Client: The target is a DUF861 domain-containing protein from Gammaproteobacteria.

Target sequence: MTQIVKLDPRQADWQSYPTPEEKQISGPVPQRIANLYSDPTQQFHVGFWGSEAGSWKVTYTEHEYCQLLEGLVELEDHQGTIIRITAGEHFVIPAGFQGIWRTLQPCQKVYVIFEPA

Starting minibinder: MLFQDLPKEARKKARKKVRKEAKKLRDSGKAKRGPFTFTVEADGNTYDFKARIKYFPDLHDAPFASVRAAIRINGSSTPIVVSFGLVLNDYDQ

This is the structural model for those sequences.
């Protein structure tokens, strides 16, 4: 049963959660997620994510493609390099990335996650 | 059909059933569970799920269960395949 999955954040089944205490820099920034598709091997996942303004530490263990749909974001690596991302822009966070996520204006993104075998 | 196309009551009940199984994964340290089955009743309909979970200890800053399920509505002969997610956040009860 193979069907095309249409992605619409306005009809997504959102769940909200605070930034975990151990990652906080600016406090318990509210985040939200809606996962819309996972493949039969559960290595490929697609959905939406967003947050209110604030910053926190991140560690990624999966490769992730993103497109920022709303807002303004910065990603800082552990060498201090800062990449600013505006609405409409695309980016990839490779597995192994560690750094800081800063939401400068409340944001929403589409994500595609690949988990290595 | 997508998981969000189900009635809100059905979605909430399904997440509750899946949460119990996802917590077992978190507590055991295993990454995958399934298939397992459960039934929810909502709005005069019966939804029979056959589900699989992939657990992430830290996906987008939360413990997260990715779910893929086959659903039979009112004993239908042809299942519908859906995907959804579940945040295992202990802060919101």

Consultant: Every structure and binding outcome here is a prediction from a modeled interface, not a measurement.

Client: The first round changes binder lysine 32, which hydrogen-bonds to the target's Thr41 backbone, to arginine. True or false: this would favor binding.

Consultant: True, as predicted, and it becomes the baseline. Arginine keeps that bond and adds a salt bridge to target Glu115, probably because its broader charged tip can reach both.

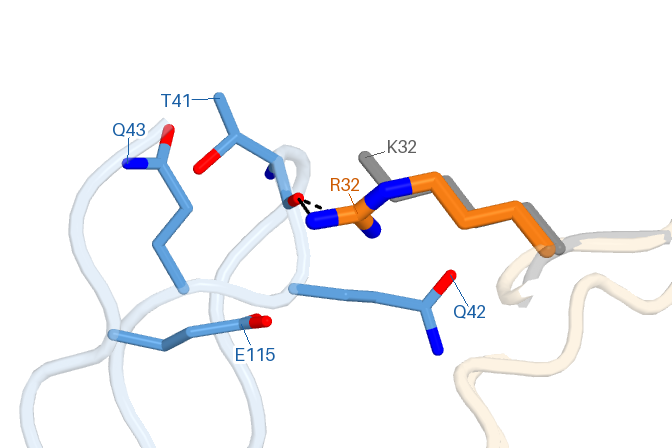
Binder lysine 32 (gray) to arginine (orange), with target Thr41 and Glu115 in blue. Only one of the repeated predictions is pictured each time, with dashes for its possible hydrogen bonds; some don't hold up in repeat predictions, and the text doesn't count them.

Client: Any penalty from lysine 54 to arginine, leucine 59 to tyrosine and aspartate 90 to alanine? The lysine meets target Gln42 and Glu115, the leucine touches Ile113, and the aspartate has no stable partner.

Consultant: None; it's a predicted bonus, and all three join the baseline. Binder Tyr59 nestles against target Ile33, His45, Tyr111 and Ile113 and hydrogen-bonds to Asn35. Binder Arg54 trades its salt bridge for bonds to the target's Gln42 and Pro116 backbones, while the alanine makes little contact. Fuller packing may help, though no replacement is isolated.

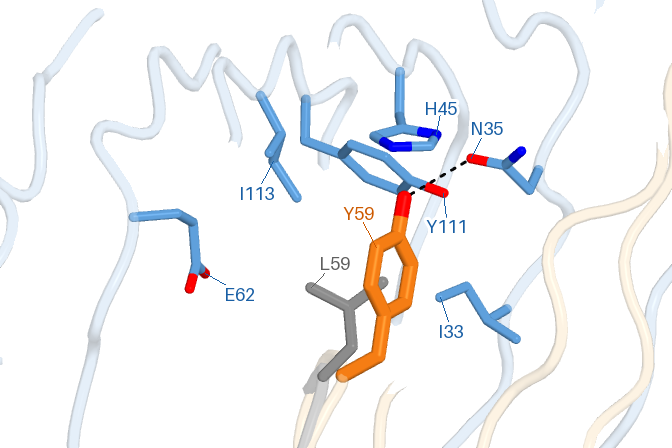
Binder leucine 59 to tyrosine, with target Ile33, Asn35, His45, Tyr111 and Ile113.

Client: Would arginine 32 to histidine, arginine 68 to leucine and glutamine 93 to histidine change binding? The arginines bond to the target backbone at Thr41 and Ser38, respectively; the glutamine is unengaged.

Consultant: Essentially no change is predicted, so the baseline stays. Both bonds disappear, neither histidine engages, and leucine retains contact with target Pro40. Those bonds seem dispensable here.

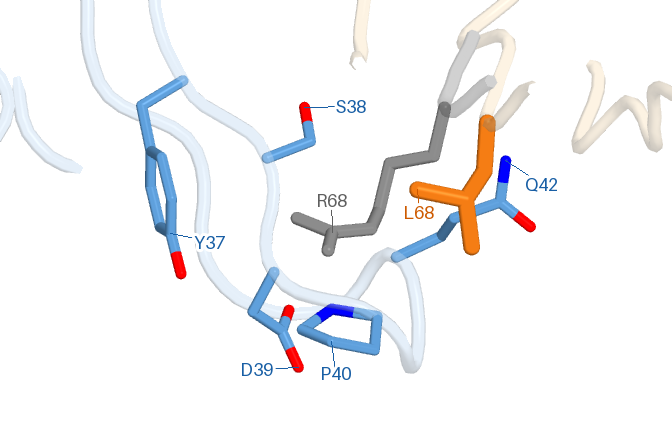
Binder arginine 68 to leucine, with target Ser38, Asp39 and Pro40.

Client: Is complex formation favored by arginine 15 to valine, aspartate 61 to methionine and alanine 62 to leucine? On the target, the arginine pairs with Asp13, the aspartate bonds to Lys23, Gln31 and Trp56, and the alanine touches Tyr17.

Consultant: Strongly disfavored, in the prediction. The binder shifts, methionine only grazes target Ile33 and Ile113, and the other two make no lasting contact. Lost charge pairing and added loop bulk could both contribute.

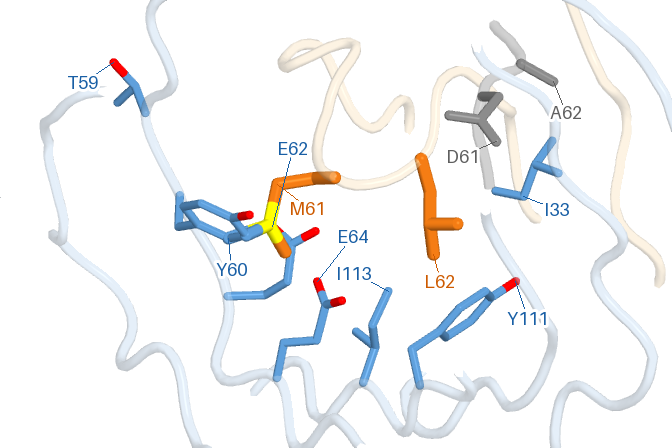
Binder aspartate 61 to methionine and alanine 62 to leucine, with target Ile33 and Ile113, the old binder overlaid on the new pose.

Client: Take aspartate 58 to histidine, tyrosine 59 to isoleucine and tyrosine 91 to aspartate. The originals contact target Lys23, the Ile33 patch and Ser16 through Pro18, respectively. True or false: binding would benefit.

Consultant: False; predicted binding weakens. Histidine loses the salt bridge, isoleucine reaches only target Glu62 and Ile113, and the new aspartate keeps only target Ser16. Removing two aromatic rings plausibly costs useful packing.

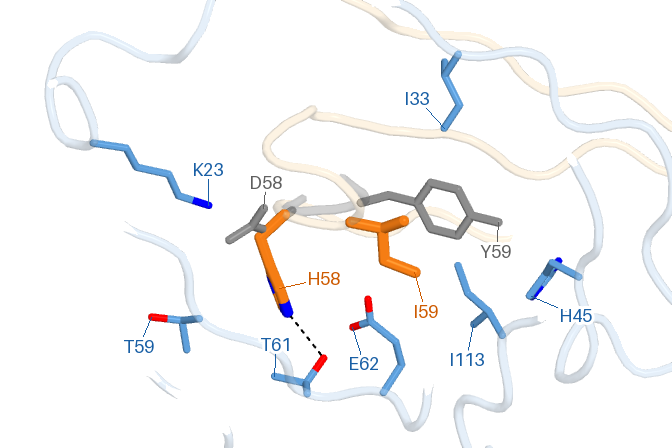
Binder tyrosine 59 to isoleucine and aspartate 58 to histidine, with target Lys23, Glu62 and Ile113.

Client: Any penalty from phenylalanine 64 to glutamine? The ring rests against target Asn35.

Consultant: Yes, a large predicted penalty. Glutamine finds no stable partner, and binder Tyr59 loses target Ile33 and Asn35. The ring may brace the neighboring binder loop.

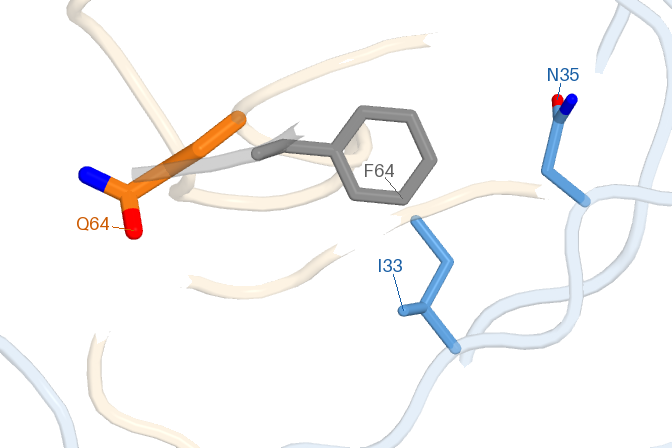
Binder phenylalanine 64 to glutamine, with target Ile33 and Asn35.

Client: Would binding differ with aspartate 61 to glycine, arginine 68 to tyrosine and alanine 90 to proline? The aspartate bonds to target Lys23, Gln31 and Trp56, the arginine contacts Ser38 through Pro40, and the alanine skims Ser16.

Consultant: Yes, it is expected to be weaker. Glycine gives up the polar network, tyrosine lies against target Asp39, Pro40 and Gln42, and proline remains peripheral. The missing carboxylate is a likely cause, though not isolated.

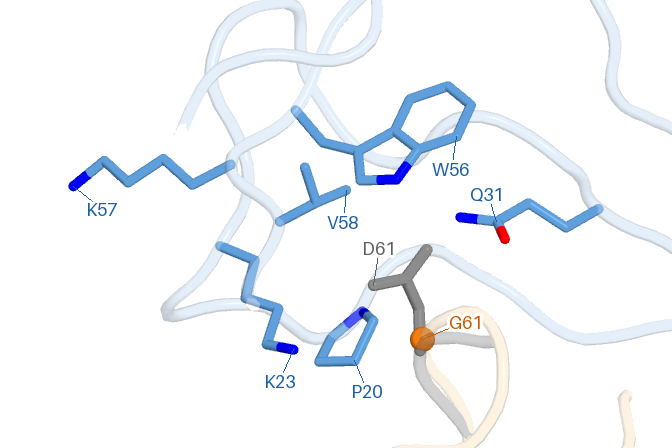
Binder aspartate 61 to glycine, with target Lys23, Gln31 and Trp56.

Client: Is complex formation favored or disfavored by glutamine 4 to threonine? The glutamine only brushes target Gln11, Asp13 and Leu36.

Consultant: Neither, by prediction, so the baseline stands. Threonine bonds to the target's Gln11 backbone and touches Ala12 and Asp13, but binder Leu2 loses target Val5. Gains and losses may cancel.

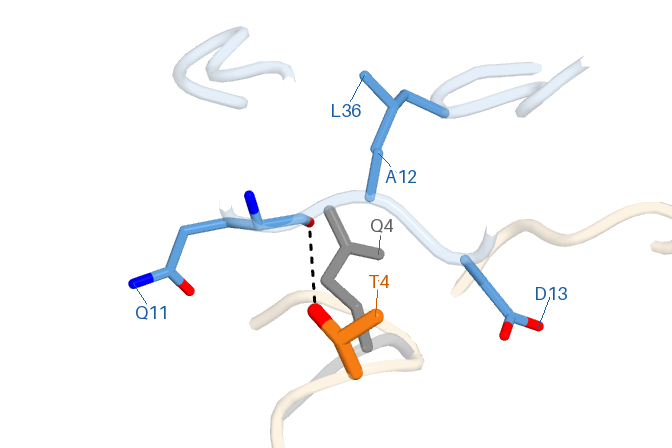
Binder glutamine 4 to threonine, with target Gln11, Ala12 and Asp13.

Client: This round pairs glutamine 4 to serine with valine 87 to tryptophan. The glutamine makes glancing contacts, while the valine sits against target Gln15 and Tyr17. True or false: the pair would favor binding.

Consultant: False; modeled binding is weaker. Yet serine bonds to the target's Gln11 backbone, and tryptophan adds target Ile33 and Asn35. The contacts don't explain the decline, though the large ring might strain the fit.

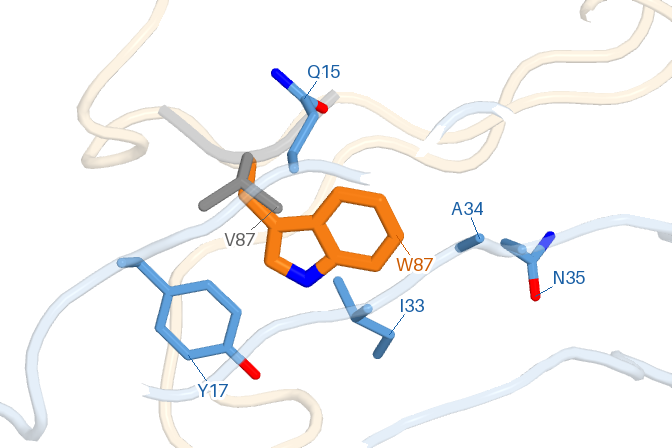
Binder valine 87 to tryptophan, with target Gln15, Tyr17, Ile33 and Asn35.

Client: Any penalty from phenylalanine 3 to asparagine, arginine 11 to proline and histidine 60 to serine? The phenylalanine grazes target Asp13 and the arginine pairs with it. The histidine sits among target Ile33, Trp49 and Tyr111, bonding to Glu64 and Tyr17.

Consultant: Yes, a severe computed penalty. The binder cannot be placed reliably, so new contacts are unknown. Proline may disrupt the first helix, and serine may leave the histidine's pocket unfilled.

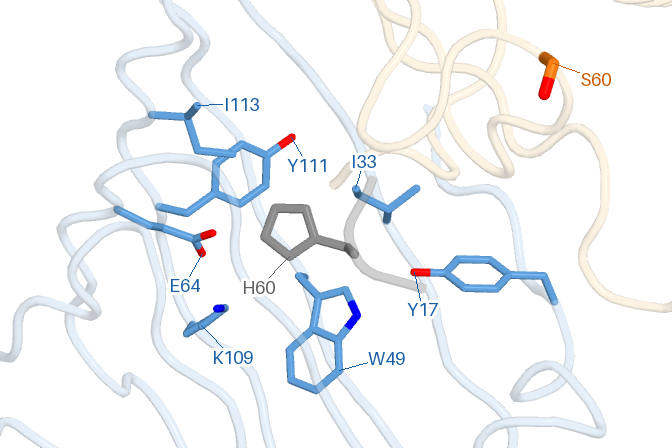
Binder histidine 60 to serine, overlaid on the earlier pose, with target Trp49, Glu64 and Tyr111.

Client: Would alanine 62 to isoleucine make any difference? The alanine touches target Tyr17.

Consultant: Yes, predicted binding is much weaker. Isoleucine still touches that tyrosine, but binder His60 loses its backbone bond to it, and binder Tyr59 loses target His45 and Tyr111. The branched side chain probably unseats the loop.

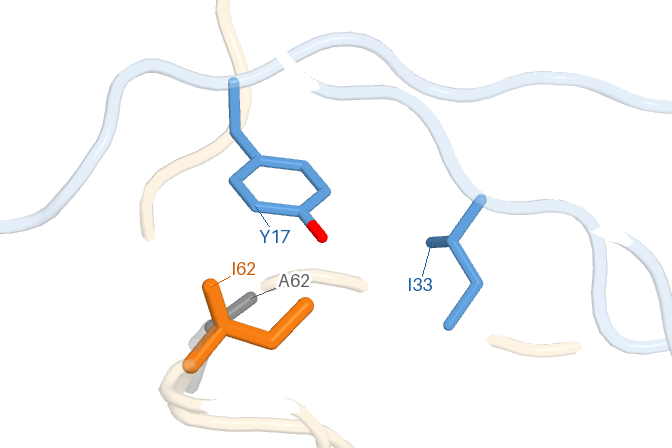
Binder alanine 62 to isoleucine, with target Tyr17 and Ile33.

Client: Do phenylalanine 56 to tryptophan and aspartate 61 to isoleucine favor or disfavor the complex? The phenylalanine contacts target His45 and Glu115; the aspartate bonds to Lys23, Gln31 and Trp56.

Consultant: They are predicted to disfavor it greatly. Tryptophan keeps the same partners, whereas isoleucine exchanges the polar bonds for packing against target Tyr17 and Trp49. Suspicion again falls on losing the aspartate, although it is never replaced alone.

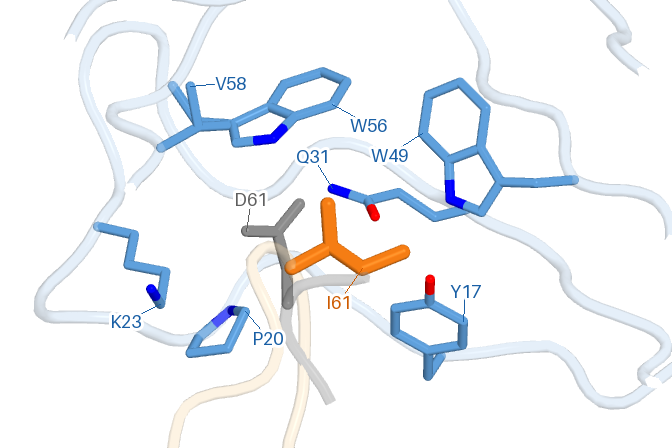
Binder aspartate 61 to isoleucine, with target Tyr17, Lys23, Gln31, Trp49 and Trp56.

Client: True or false: tyrosine 59 to asparagine would favor binding. The ring spans target Ile33, His45, Tyr111 and Ile113.

Consultant: False; expected binding falls. Asparagine hydrogen-bonds to target Glu62 but abandons that packing, and binder Asp61 loses target Gln31. A small polar group apparently cannot substitute for the ring.

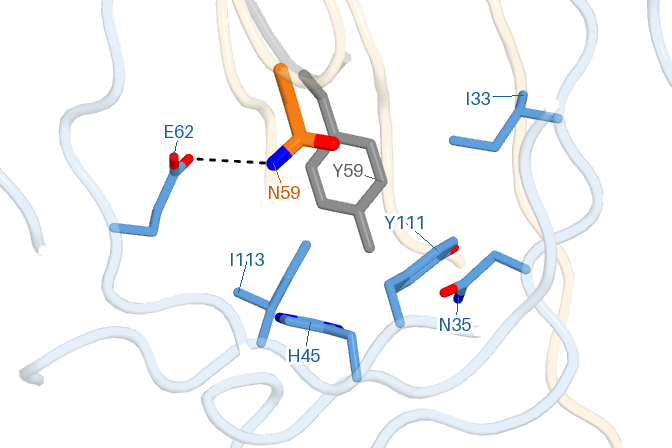
Binder tyrosine 59 to asparagine, with target Ile33, His45, Glu62 and Tyr111.

Client: Any penalty from aspartate 58 to threonine and tyrosine 59 to phenylalanine? The aspartate pairs with target Lys23, and the tyrosine bonds to target Asn35 besides packing.

Consultant: None is predicted, and no bonus either, so the baseline holds. Phenylalanine preserves the packing without the hydrogen bond, and threonine drops the salt bridge. This suggests the ring matters more than either polar link.

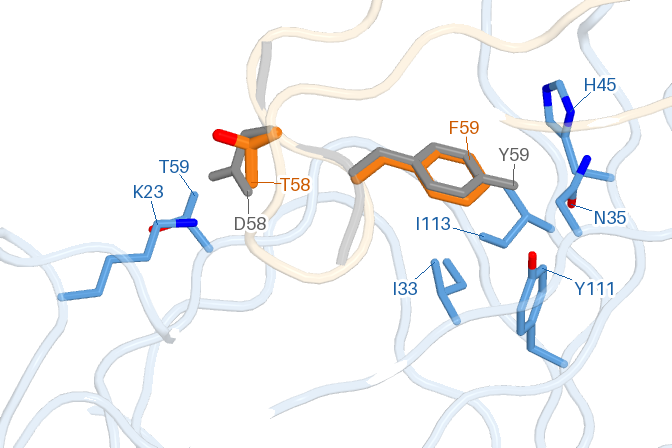
Binder tyrosine 59 to phenylalanine and aspartate 58 to threonine, with target Lys23, Asn35 and Tyr111.

Client: Would valine 67 to threonine and leucine 86 to valine alter binding? They scarcely reach target Gln42 and Gln15, respectively.

Consultant: Yes, predicted binding is stronger, and both enter the baseline. They remain marginal contacts, while binder Gln4 gains target Ala12, which hardly explains the result. Both new side chains suit strands, so an effect on the binder's own sheet is possible.

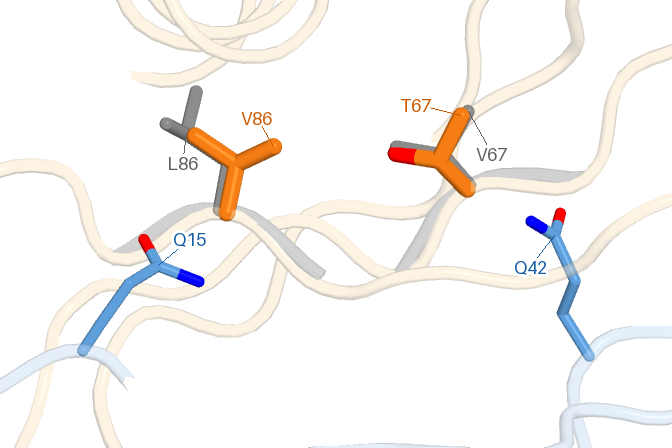
Binder valine 67 to threonine and leucine 86 to valine, with target Gln15 and Gln42.

Client: Is the complex favored or disfavored by leucine 2 to serine, arginine 15 to lysine and tyrosine 59 to phenylalanine? On the target, the leucine touches Val5, the arginine Asp13 and Gln15, and the tyrosine the Ile33 patch.

Consultant: Heavily disfavored, in the prediction, with no trustworthy placement to read contacts from. Phenylalanine is tolerated in an earlier round, which points tentatively to the other two replacements.

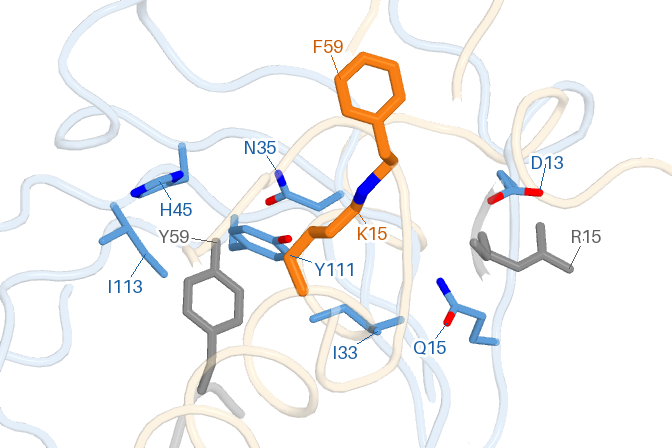
Binder tyrosine 59 to phenylalanine and arginine 15 to lysine, overlaid on the earlier pose, with target Asp13, Gln15 and Ile33.

Client: Which design ranks best overall?

Consultant: The baseline carrying Arg32, Arg54, Tyr59, Thr67, Val86 and Ala90. Its predicted binding is far better than the start's, and its interface is modeled with confidence.

Its sequence: MLFQDLPKEARKKARKKVRKEAKKLRDSGKARRGPFTFTVEADGNTYDFKARIRYFPDYHDAPFASTRAAIRINGSSTPIVVSFGVVLNAYDQ

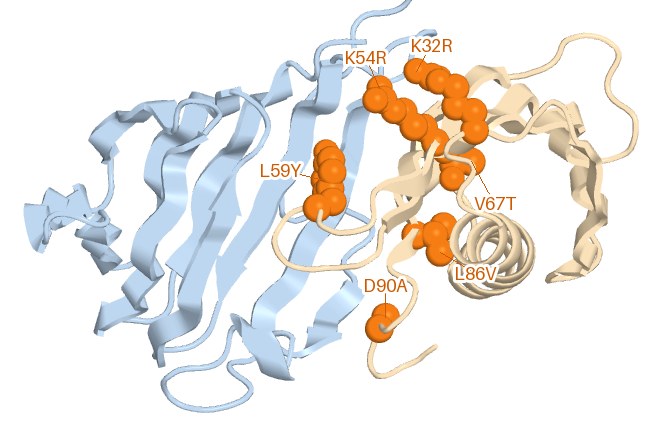
The final complex, with the target pale blue, the binder pale orange and side chains differing from the start as orange spheres.

Client: What does this target want from a binder?

Consultant: The predictions favor a closely fitted loop at binder positions 59 to 62. That means an aromatic ring at 59 against target Ile33, His45, Tyr111 and Ile113, and a small alanine at 62 beside target Tyr17, with binder Phe64 nearby as a likely brace. They also favor histidine at 60 facing target Glu64, and aspartate at 61 facing target Lys23, Gln31 and Trp56, though that evidence comes from combined replacements.

With the same caution, they support keeping binder Leu2, Arg11, Arg15 and Tyr91, and a compact valine at 87. Binder positions 4, 58 and 68 appear more forgiving. The things to avoid are bulk at 62, losing the rings at 59 or 64, and removing the charge at 61. Extra contacts alone do not ensure better predicted binding.